Target, a DUF2889 domain-containing protein from an unclassified Candidatus Rokubacteria (possibly only one domain of it): MEKPFFVRNKEVRIIRLADDRYRLDGEMRDDFHHIRASLTIEYPSMTVLHAEGEMVKGTNPPFCAGATQVLGSLVGERIHRGFTKVAADKVGNRYGCPHLMEVVTDIGRAAFQIHMANLRNRVLETPDLAKLLTQPLEKRKFALAAMPQLADSCWVFNTANDERFERGQ

Starting binder, a nanobody (VHH) of 116 residues: QVQLQESGGGLVQAGGSLRLSCAASGNDSRTAIMGWYRQAPGKEREFVAGIFAGATVTADSVKGRFTISRDNAKNTVYLQMNSLKPEDTAVYYCAALDIINGPLYWGQGTQVTVSS

Predicted starting complex, target first:
């Protein structure tokens, strides 16, 4: 197996805080970049309450720190459909940074897992009812019911496959 | 807020049948995990049956005798109870876990009494 010439690691960590708040910590790390962003949100509204970031390492170190100032413009935004465009408009502009925008976008994509995790945990608190969600077909139906925007977003949730998956295929 | 109203309870001879109904209001039952529990005098509440989408689960104590079903048009869940035994005597409660909005909701209960 050949060794990679370049590796970029990206991570999102979601930490539950008090009072239905969550901190979402995004990170990008490679030979040339080390970028962090942190958004604090209110659940269930998904409203950004706080945003901060750090350009730990960049291609132009003394000058990169200024780009994180745009993160404050995310306060008051909701993380829902269209957040990728919000990140592009507010962070991926001439006052920000495309790599910082990518970190914010990764945070936004991971954030809907908060709702799914809360729903799953509530079902697990009723273990007799949790038996209804042990099979892949029922898990798919649960996800689509909880997050209707998943419909037609990928092969698994493509509604053209509903009958195929009912047949076990 | 979800409201659940049970009906169909009553007195029946052992070996008989009853059908319980649970009408839901305040949400769409298609997005809820619905179920039936029961509580006999002096005992803890126990699970009877549950339904979500097309999947069902039943407690071992009633498997083969009780069937849960849903009518989405009426937003109503049913429990068909056959081959009833005196040990099935209990208050039967409808329960709903709303996937989108909330806590587990309970109805007020309906009494089922099975005589020998």
């Amino acid at each position: 197996m050949e060794k990679p010439f370049f590796v970029r690691n990206k991570e999102v960590r979601i930490i539950r805080l008090a009072d239905d708040r969550y901190r979402l910590d995004g990170e990008m790390r490679d030979d040339f970049h080390h970028i962090r962003a942190s958004l604090t949100i209110e659940y269930p509204s998904m409203t950004v309450l706080h945003a901060e970031g750090e350009m730990v390492k960049g291609t132009n170190p003394p000058f990169c720190a200024g780009a994180t100032q745009v993160l404050g413009s995310l306060v008051g935004e909701r993380i829902h459909r269209g957040f990728t465009k919000v990140a592009a408009d507010k962070v991926g502009n001439r006052y920000g940074c495309p790599h910082l925008m990518e970190v914010v976008t990764d945070i936004g994509r991971a954030a809907f897992q908060i709702h799914m995790a809360n729903l799953r945990n509530r079902v697990l608190e009723t273990p007799d009812l949790a038996k209804l969600l042990t099979q892949p077909l029922e898990k798919r139906k649960f996800a689509l019911a909880a997050m209707p925007q998943l419909a037609d977003s990928c092969w698994v949730f493509n509604t053209a496959n509903d009958e195929r998956f009912e047949r076990g295929q | 807020q979800v409201q659940l109203q049970e009906s169909g309870g009553g007195l029946v001879q052992a070996g008989g049948s009853l059908r319980l109904s649970c009408a839901a209001s305040g949400n769409d039952s298609r997005t809820a995990i619905m179920g039936w529990y029961r509580q006999a005098p002096g005992k803890e509440r126990e699970f009877v049956a549950g339904i979500f989408a097309g999947a069902t689960v039943t407690a071992d104590s009633v498997k083969g005798r009780f069937t849960i079903s849903r009518d989405n048009a009426k937003n109503t869940v049913y429990l068909q109870m056959n081959s009833l035994k005196p040990e099935d005597t209990a208050v039967y409660y409808c329960a709903a876990l709303d996937i989108i909005n909330g806590p587990l909701y309970w109805g007020q209960g309906t009494q089922v009494t099975v005589s020998s």

Every structure and every verdict on binding here was computed by a structure prediction model; nothing was tested in the lab. Residues are numbered sequentially along each chain, not by an antibody scheme.

## Mutant 1: Val57Ile and Leu104Ile

The first mutant made two substitutions in the starting binder, which served as the first reference. Val57, in CDR2, sat against the target's Lys131 and Leu132. Leu104, in CDR3, only grazed the target's Arg122 and Thr126. Both became isoleucine.

With Val57Ile and Leu104Ile, the overall complex was predicted to be more loosely bound, so the reference stayed. The model settled on no reliable placement for this mutant, leaving no new contacts to read. Both substitutions swap one greasy side chain for another of similar size, and the contacts don't explain the drop.

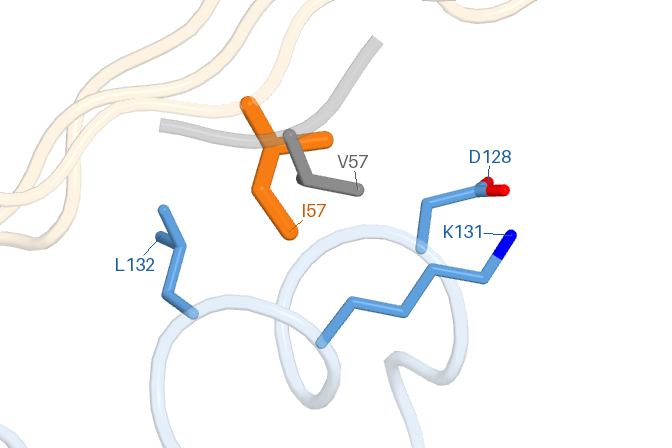
Val57Ile in close-up, with the old side chain in gray, the new one in orange and the target's Asp128, Lys131 and Leu132 in blue. The close-ups each come from a single predicted structure, whose polar contacts are dashed; the text goes by what most predictions agree on, which may be fewer bonds.

## Mutant 2: Gly54Leu and Ile99Lys

Gly54, in CDR2, had no lasting contact with the target. Ile99, in CDR3, nestled against the target's Leu119, Phe142 and Ala146. The substitutions were Gly54Leu and Ile99Lys.

This pair was predicted to bind the target more loosely than the reference, which was kept. Again the model gave no trustworthy pose. A likely contributor is Lys99, which would bring a long, charged side chain to a largely hydrophobic patch, though Gly54Leu can't be ruled out.

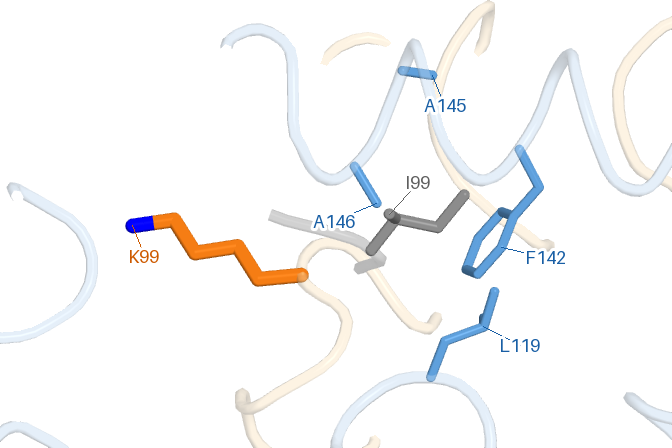
Ile99Lys beside the target's Leu119, Phe142, Ala145 and Ala146.

## Mutant 3: Ile99Asn and Pro103Tyr

Position 99 was changed again, this time to asparagine, still starting from isoleucine and its contacts with the target's Leu119, Phe142 and Ala146. Alongside it, Pro103, also in CDR3 and barely in reach of the target's Arg122, became tyrosine.

It seemed from the prediction that this variant bound the target more strongly than the reference, and it became the new reference. Asn99 rested on the target's Phe142 and Ala145, while Tyr103 lay against Arg122. Elsewhere, the binder's Ile33 gained contacts with Leu133 and Phe142, and its Phe52 gained one with Glu138. The larger Tyr103 probably offered Arg122 more surface than proline had, but the two substitutions weren't separated.

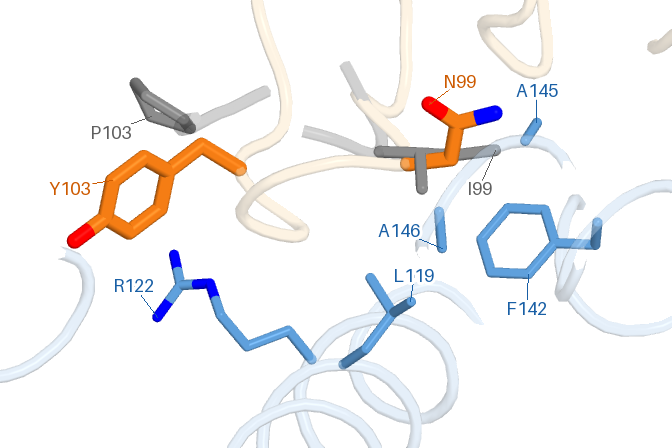
Ile99Asn and Pro103Tyr, with the target's Leu119, Arg122, Phe142, Ala145 and Ala146.

## Mutant 4: Asn99Arg, Ile100Ala and Tyr103Asn

All three substitutions fell in CDR3. Asn99 touched the target's Phe142 and Ala145. Ile100 packed against Ala146, and its backbone hydrogen-bonded to His115. Tyr103 covered Arg122.

After these substitutions, the binder was predicted to hold on to the target more loosely than the reference did, so the reference remained. The whole pose shifted. Arg99 reached the target's Pro148 instead, Ala100 lost its steady contacts, and Asn103 just brushed Arg122. One plausible factor is that the bulky, charged Arg99 no longer fitted the spot asparagine had used, but three changes and a moved binder blur the cause.

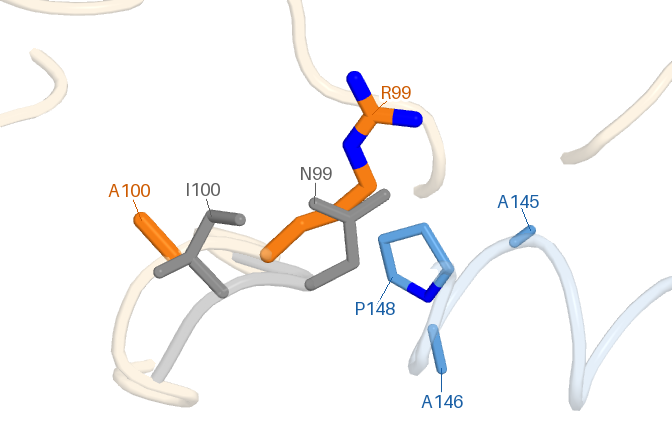
Asn99Arg and Ile100Ala near the target's Ala145, Ala146 and Pro148, with the old binder laid onto the new pose.

## Mutant 5: Phe52Val, Asn99Lys and Tyr103Lys

Phe52, in CDR2, had broad contact with the target's Leu132, Leu133, Glu138, Lys141 and Phe142. It became valine. In CDR3, Asn99, on the target's Phe142 and Ala145, and Tyr103, on Arg122, both became lysine.

Predicted target affinity versus the reference was much lower, and the reference was unchanged. No dependable pose emerged. Lys99 may again have been too long and too charged for its surroundings, but the loss can't be pinned on any one of the three.

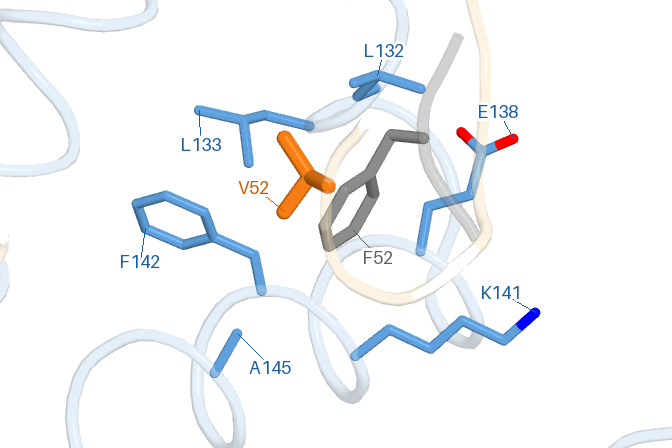
Phe52Val facing the target's Leu132, Leu133, Glu138, Lys141, Phe142 and Ala145.

## Mutant 6: Phe52Leu, Val57Leu and Tyr103Phe

Here Phe52, with the same broad contacts, became leucine. Val57, against the target's Lys131 and Leu132, also became leucine, and Tyr103, on Arg122, became phenylalanine.

With these three substitutions, the overall complex was predicted to be about as tightly bound as before, and the reference was retained. Leu52 kept only the target's Leu132 and Glu138, while Leu57 and Phe103 kept their predecessors' contacts. All three replacements stayed hydrophobic, which may be why the set was tolerated.

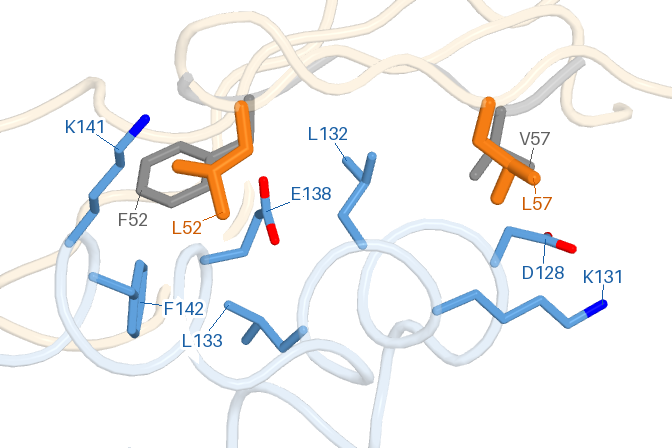
Phe52Leu and Val57Leu with the target's Asp128, Lys131, Leu132, Leu133, Glu138, Lys141 and Phe142.

## Mutant 7: Phe52Asn, Ile100Phe and Gly102Ile

Phe52 was changed once more, to asparagine. In CDR3, Ile100, with its backbone bond to the target's His115 and its packing on Ala146, became phenylalanine. Gly102, which skimmed Leu119 and Arg122, became isoleucine.

This combination was predicted to bind the target far more loosely, so the reference held. The model offered no pose to trust. Asn52 would have put a polar side chain where a large hydrophobic one had met leucines and a phenylalanine, a likely but unproven part of the loss.

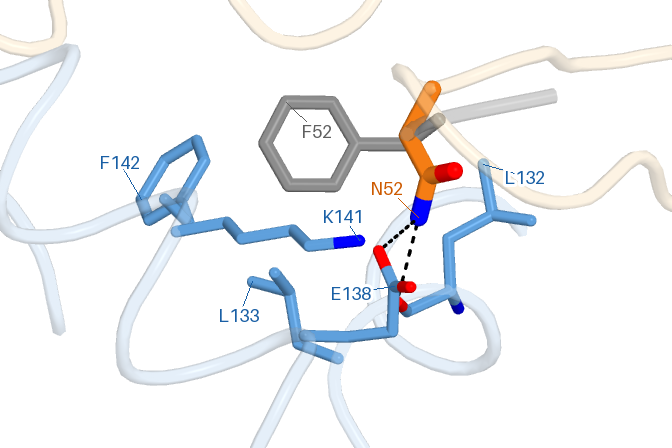
Phe52Asn by the target's Leu132, Leu133, Glu138, Lys141 and Phe142.

## Mutant 8: Phe52Leu and Gly102Ala

Phe52, still touching the target's Leu132, Leu133, Glu138, Lys141 and Phe142, became leucine, and Gly102, still only skimming Leu119 and Arg122, became alanine.

The prediction was that this variant bound the target less strongly than the reference, which stayed. Leu52 held just Leu132 and Phe142. Ala102 packed on the target's Asn118 and Leu119, with its backbone hydrogen-bonded to Arg122. Meanwhile, the binder's Ile33 lost Leu133 and its Asn99 lost Phe142. With contacts gained and lost, the picture doesn't settle why the result was worse.

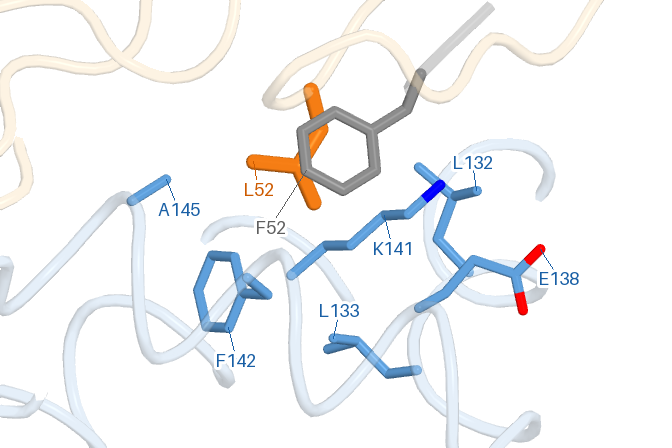
Phe52Leu near the target's Leu132, Leu133, Glu138, Lys141, Phe142 and Ala145.

## Mutant 9: Ile100Ala, Gly102Ala and Leu104Tyr

Three CDR3 residues changed together. Ile100 had its backbone bond to the target's His115 and its contact with Ala146, Gly102 skimmed Leu119 and Arg122, and Leu104 lightly touched Thr126 and Leu129.

After this triple change, the binder was predicted to hold on to the target more tightly than the reference did, and it took over as the reference. Ala100 merely grazed His115. Ala102 packed on Asn118 and Leu119 and made a backbone hydrogen bond to Arg122. The side chain of Tyr104 lay on Arg122 and hydrogen-bonded to its backbone. In the framework, the binder's Tyr37 gained a hydrogen bond to Thr126. Tyr104, both aromatic and able to hydrogen-bond, probably helped, though its share wasn't isolated.

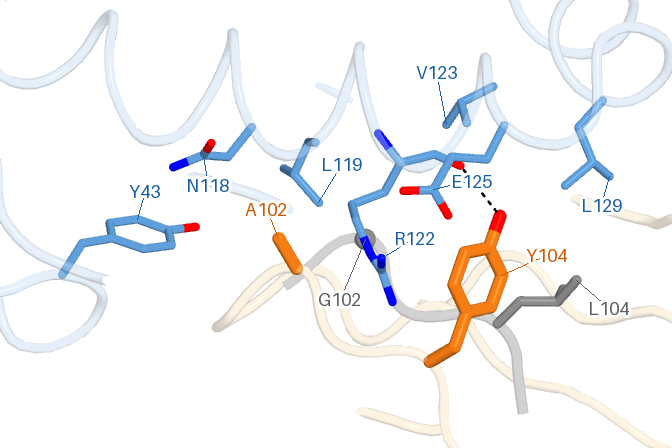
Gly102Ala and Leu104Tyr with the target's Tyr43, Asn118, Leu119, Arg122, Val123, Glu125 and Leu129.

## Mutant 10: Phe52Gly, Asn101His and Tyr104Phe

Phe52, now on the target's Leu132, Leu133, Lys141 and Phe142, became glycine. In CDR3, Asn101, resting on Pro44, became histidine, and Tyr104, packed on Arg122 and bonded to its backbone, became phenylalanine.

Predicted target affinity versus the reference was lower, so the reference was kept. Gly52 hardly met Leu132, and His101 stayed on Pro44. Phe104 touched Arg122, Val123 and Leu129 but lost the hydrogen bond. Glycine's lack of a side chain may have cost contact at position 52, alongside the lost bond at 104.

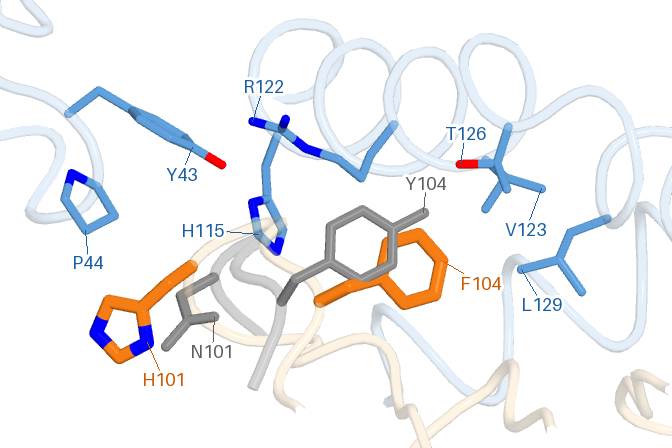
Asn101His and Tyr104Phe with the target's Tyr43, Pro44, His115, Arg122, Val123, Thr126 and Leu129.

## Mutant 11: Thr56Ile, Asn101Asp and Tyr104Trp

Thr56, in CDR2, barely met the target's Leu132 and became isoleucine. Asn101, on Pro44, became aspartate. Tyr104, on Arg122 with its hydrogen bond to the backbone there, became tryptophan.

With these substitutions, the overall complex was predicted to be just as tightly bound, and the reference was not replaced. Ile56 had no steady contact, and Asp101 stayed on Pro44. Trp104 kept the hydrogen bond and the contact with Arg122, adding Leu129. Tryptophan is also aromatic and able to hydrogen-bond, which may be why it could stand in for tyrosine.

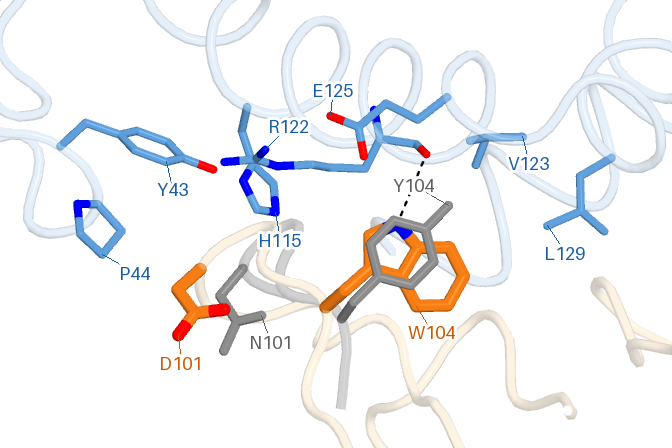
Asn101Asp and Tyr104Trp near the target's Tyr43, Pro44, His115, Arg122, Val123, Glu125 and Leu129.

## Mutant 12: Ala32Ile and Tyr103Lys

Ala32, in CDR1, had no lasting contact with the target. Tyr103, in CDR3, now only grazed the target's Pro44 and Arg122. They became isoleucine and lysine.

This pair was predicted to bind the target more tightly, and it became the new reference. Ile32 packed on the target's Leu119, Phe142, Ala145 and Ala146, while Lys103 made no steady contact. The binder's Phe52 also gained Val123 and Leu129. The larger hydrophobic Ile32 likely filled space that alanine had left open, though Tyr103Lys came with it.

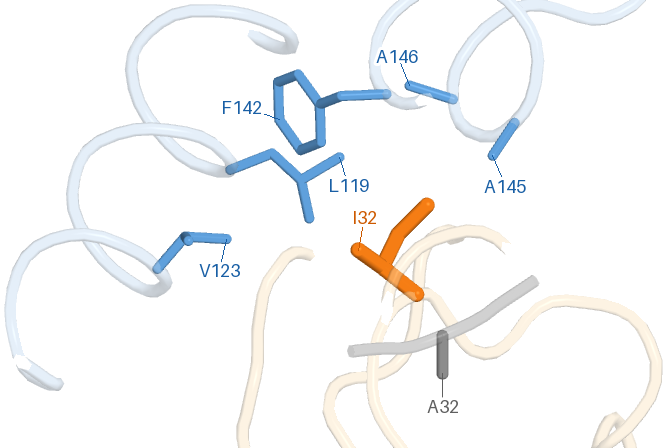
Ala32Ile with the target's Leu119, Val123, Phe142, Ala145 and Ala146.

## Mutant 13: Phe52Leu and Ala100Leu

Phe52, now against the target's Val123, Leu129, Leu132, Leu133 and Phe142, became leucine. Ala100, brushing Pro44 and His115, became leucine too.

It seemed from the prediction that this variant bound the target about as strongly as the reference, which remained in place. Leu52 kept every one of those contacts except Leu129, and Leu100 brushed the same two residues as before. Leucine was probably large and greasy enough to serve here.

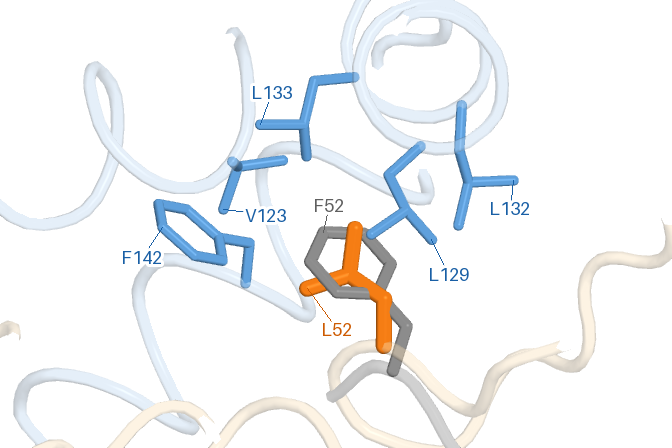
Phe52Leu among the target's Val123, Leu129, Leu132, Leu133 and Phe142.

## Mutant 14: Ala53Tyr and Leu97Trp

Ala53, in CDR2, lightly touched the target's Lys141, Phe142 and Ala145. Leu97, in CDR3, packed on Leu119 and Arg122. They became tyrosine and tryptophan.

After these substitutions, the binder was predicted to hold on to the target far more loosely than the reference did, so the reference stood. No reliable pose came out. Both new side chains are much larger, and one or both may simply have lacked room.

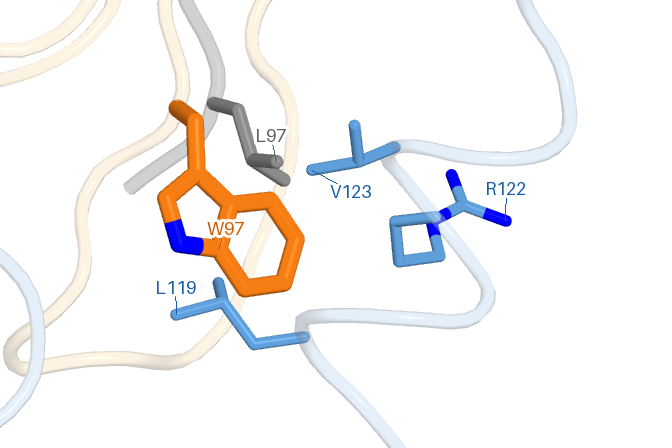
Leu97Trp by the target's Leu119, Arg122 and Val123, with the variant laid onto the earlier design's pose.

## Mutant 15: Ile32Leu, Asn99Ala and Asn101Asp

Ile32, against the target's Leu119, Phe142, Ala145 and Ala146, became leucine. Asn99 became alanine; its backbone hydrogen-bonded to His115, and its side chain bonded to both His115 and the backbone of Ala146. Asn101, on Pro44, became aspartate.

Predicted target affinity versus the reference was lower, and the reference was kept. Leu32 had no steady contact, and Asp101 only grazed His115. Ala99 kept its backbone bond and touched Phe142, Ala145 and Ala146, but alanine cannot make asparagine's side-chain hydrogen bonds. That probably contributed, as may the lost contacts at position 32.

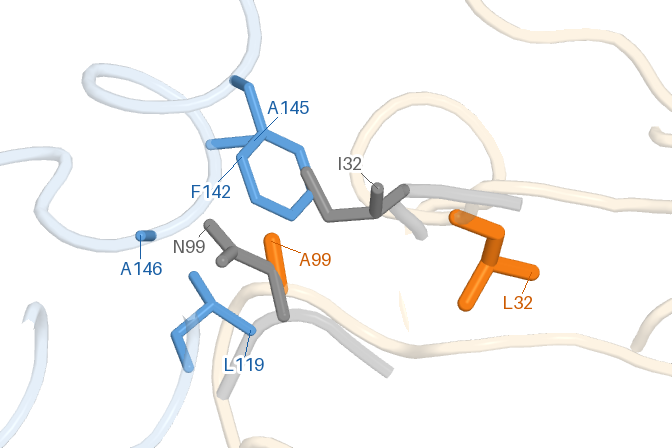
Ile32Leu and Asn99Ala near the target's Leu119, Phe142, Ala145 and Ala146, with the old binder laid onto the new pose.

## Mutant 16: Ala102Val and Tyr104Leu

Ala102 packed on the target's Asn118 and Leu119, with its backbone bonded to Arg122. Tyr104 lay on Arg122, its side chain bonded to the backbone there. They became valine and leucine.

With this pair, the overall complex was predicted to be much more loosely bound, so the reference stayed. Val102 kept its packing but lost the backbone bond, and Leu104 scarcely met Arg122. The binder's Tyr37 and Phe47 also lost Thr126. Leucine has neither an aromatic ring nor a hydrogen-bonding group, a likely part of the loss.

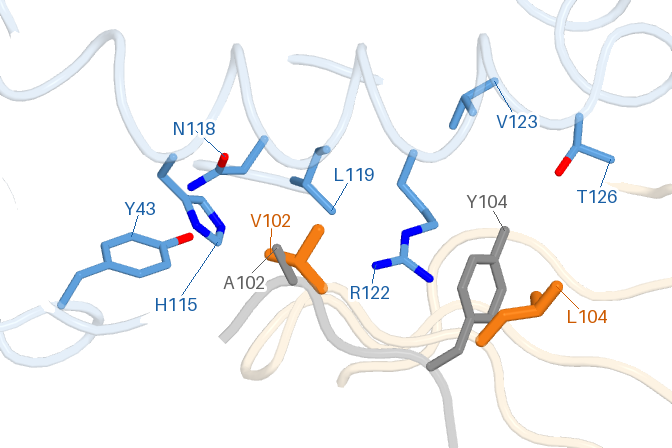
Ala102Val and Tyr104Leu with the target's Tyr43, His115, Asn118, Leu119, Arg122, Val123 and Thr126.

## Mutant 17: Val57Asp, Asn99Gly and Asn101Thr

Val57, now on the target's Leu129 and Leu132, became aspartate. Asn99, with its hydrogen bonds to His115 and Ala146, became glycine, and Asn101, on Pro44, became threonine.

This combination was predicted to bind the target far more loosely, and the reference was left unchanged. Asp57 only skimmed Asp128, Lys131 and Leu132. Gly99 kept just the backbone bond to His115, and Thr101 stayed on Pro44. A charged Asp57 probably suited the neighboring leucines poorly, though the lost Asn99 side chain may matter as much.

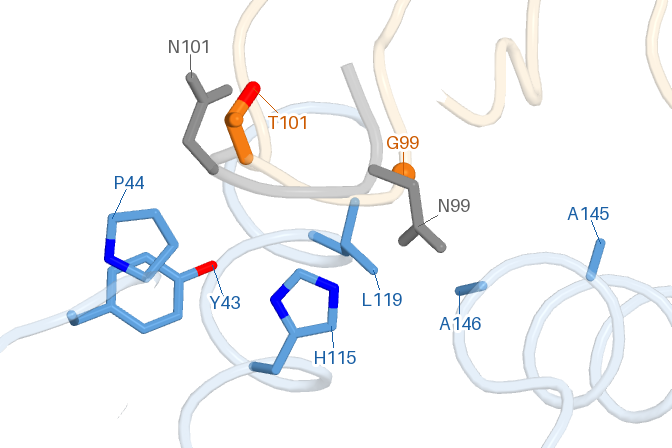
Asn99Gly and Asn101Thr by the target's Tyr43, Pro44, His115, Leu119, Ala145 and Ala146.

## The final design

The best design was mutant 12, carrying the substitutions of mutants 3, 9 and 12. It was predicted to bind far more strongly than the starting binder: QVQLQESGGGLVQAGGSLRLSCAASGNDSRTIIMGWYRQAPGKEREFVAGIFAGATVTADSVKGRFTISRDNAKNTVYLQMNSLKPEDTAVYYCAALDNANAKYYWGQGTQVTVSS

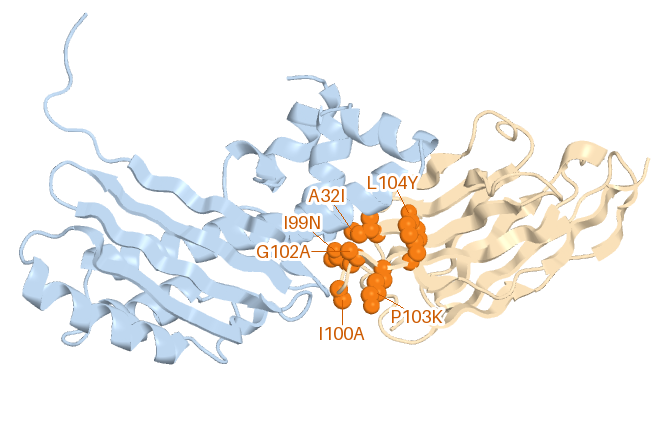
The whole final complex, with the target in pale blue, the binder in pale orange and the side chains that differ from the start as orange spheres.

## What this target wants from a binder

The predictions favor a hydrophobic core against the target's helices, framed by a few well-placed hydrogen bonds. Most substitutions were tried in groups, so these lessons are leanings, not proofs.

Position 52 favors a large hydrophobic side chain. Phenylalanine served best overall; leucine held even in two of three combinations, while valine, asparagine and glycine appeared only in weaker ones. Position 57 favors a modest hydrophobic residue such as valine and seems a poor place for a charge. At position 32, isoleucine filled a greasy patch that alanine left open and leucine failed to hold. Leu97 is best not enlarged to tryptophan.

Position 99 favors asparagine, whose side chain can hydrogen-bond; lysine, arginine, alanine and glycine all came with losses. Position 104 favors an aromatic side chain that can also hydrogen-bond, so tyrosine or perhaps tryptophan. Position 102 favors a small residue, with alanine in the best design and valine and isoleucine only in much weaker ones.

Positions 100 and 103 look more forgiving: alanine and leucine both served at 100, and tyrosine, phenylalanine and lysine each appeared at 103 in designs that held up. Ile33, Tyr37 and Phe47 were never changed, but their contacts in the final design argue for leaving them alone.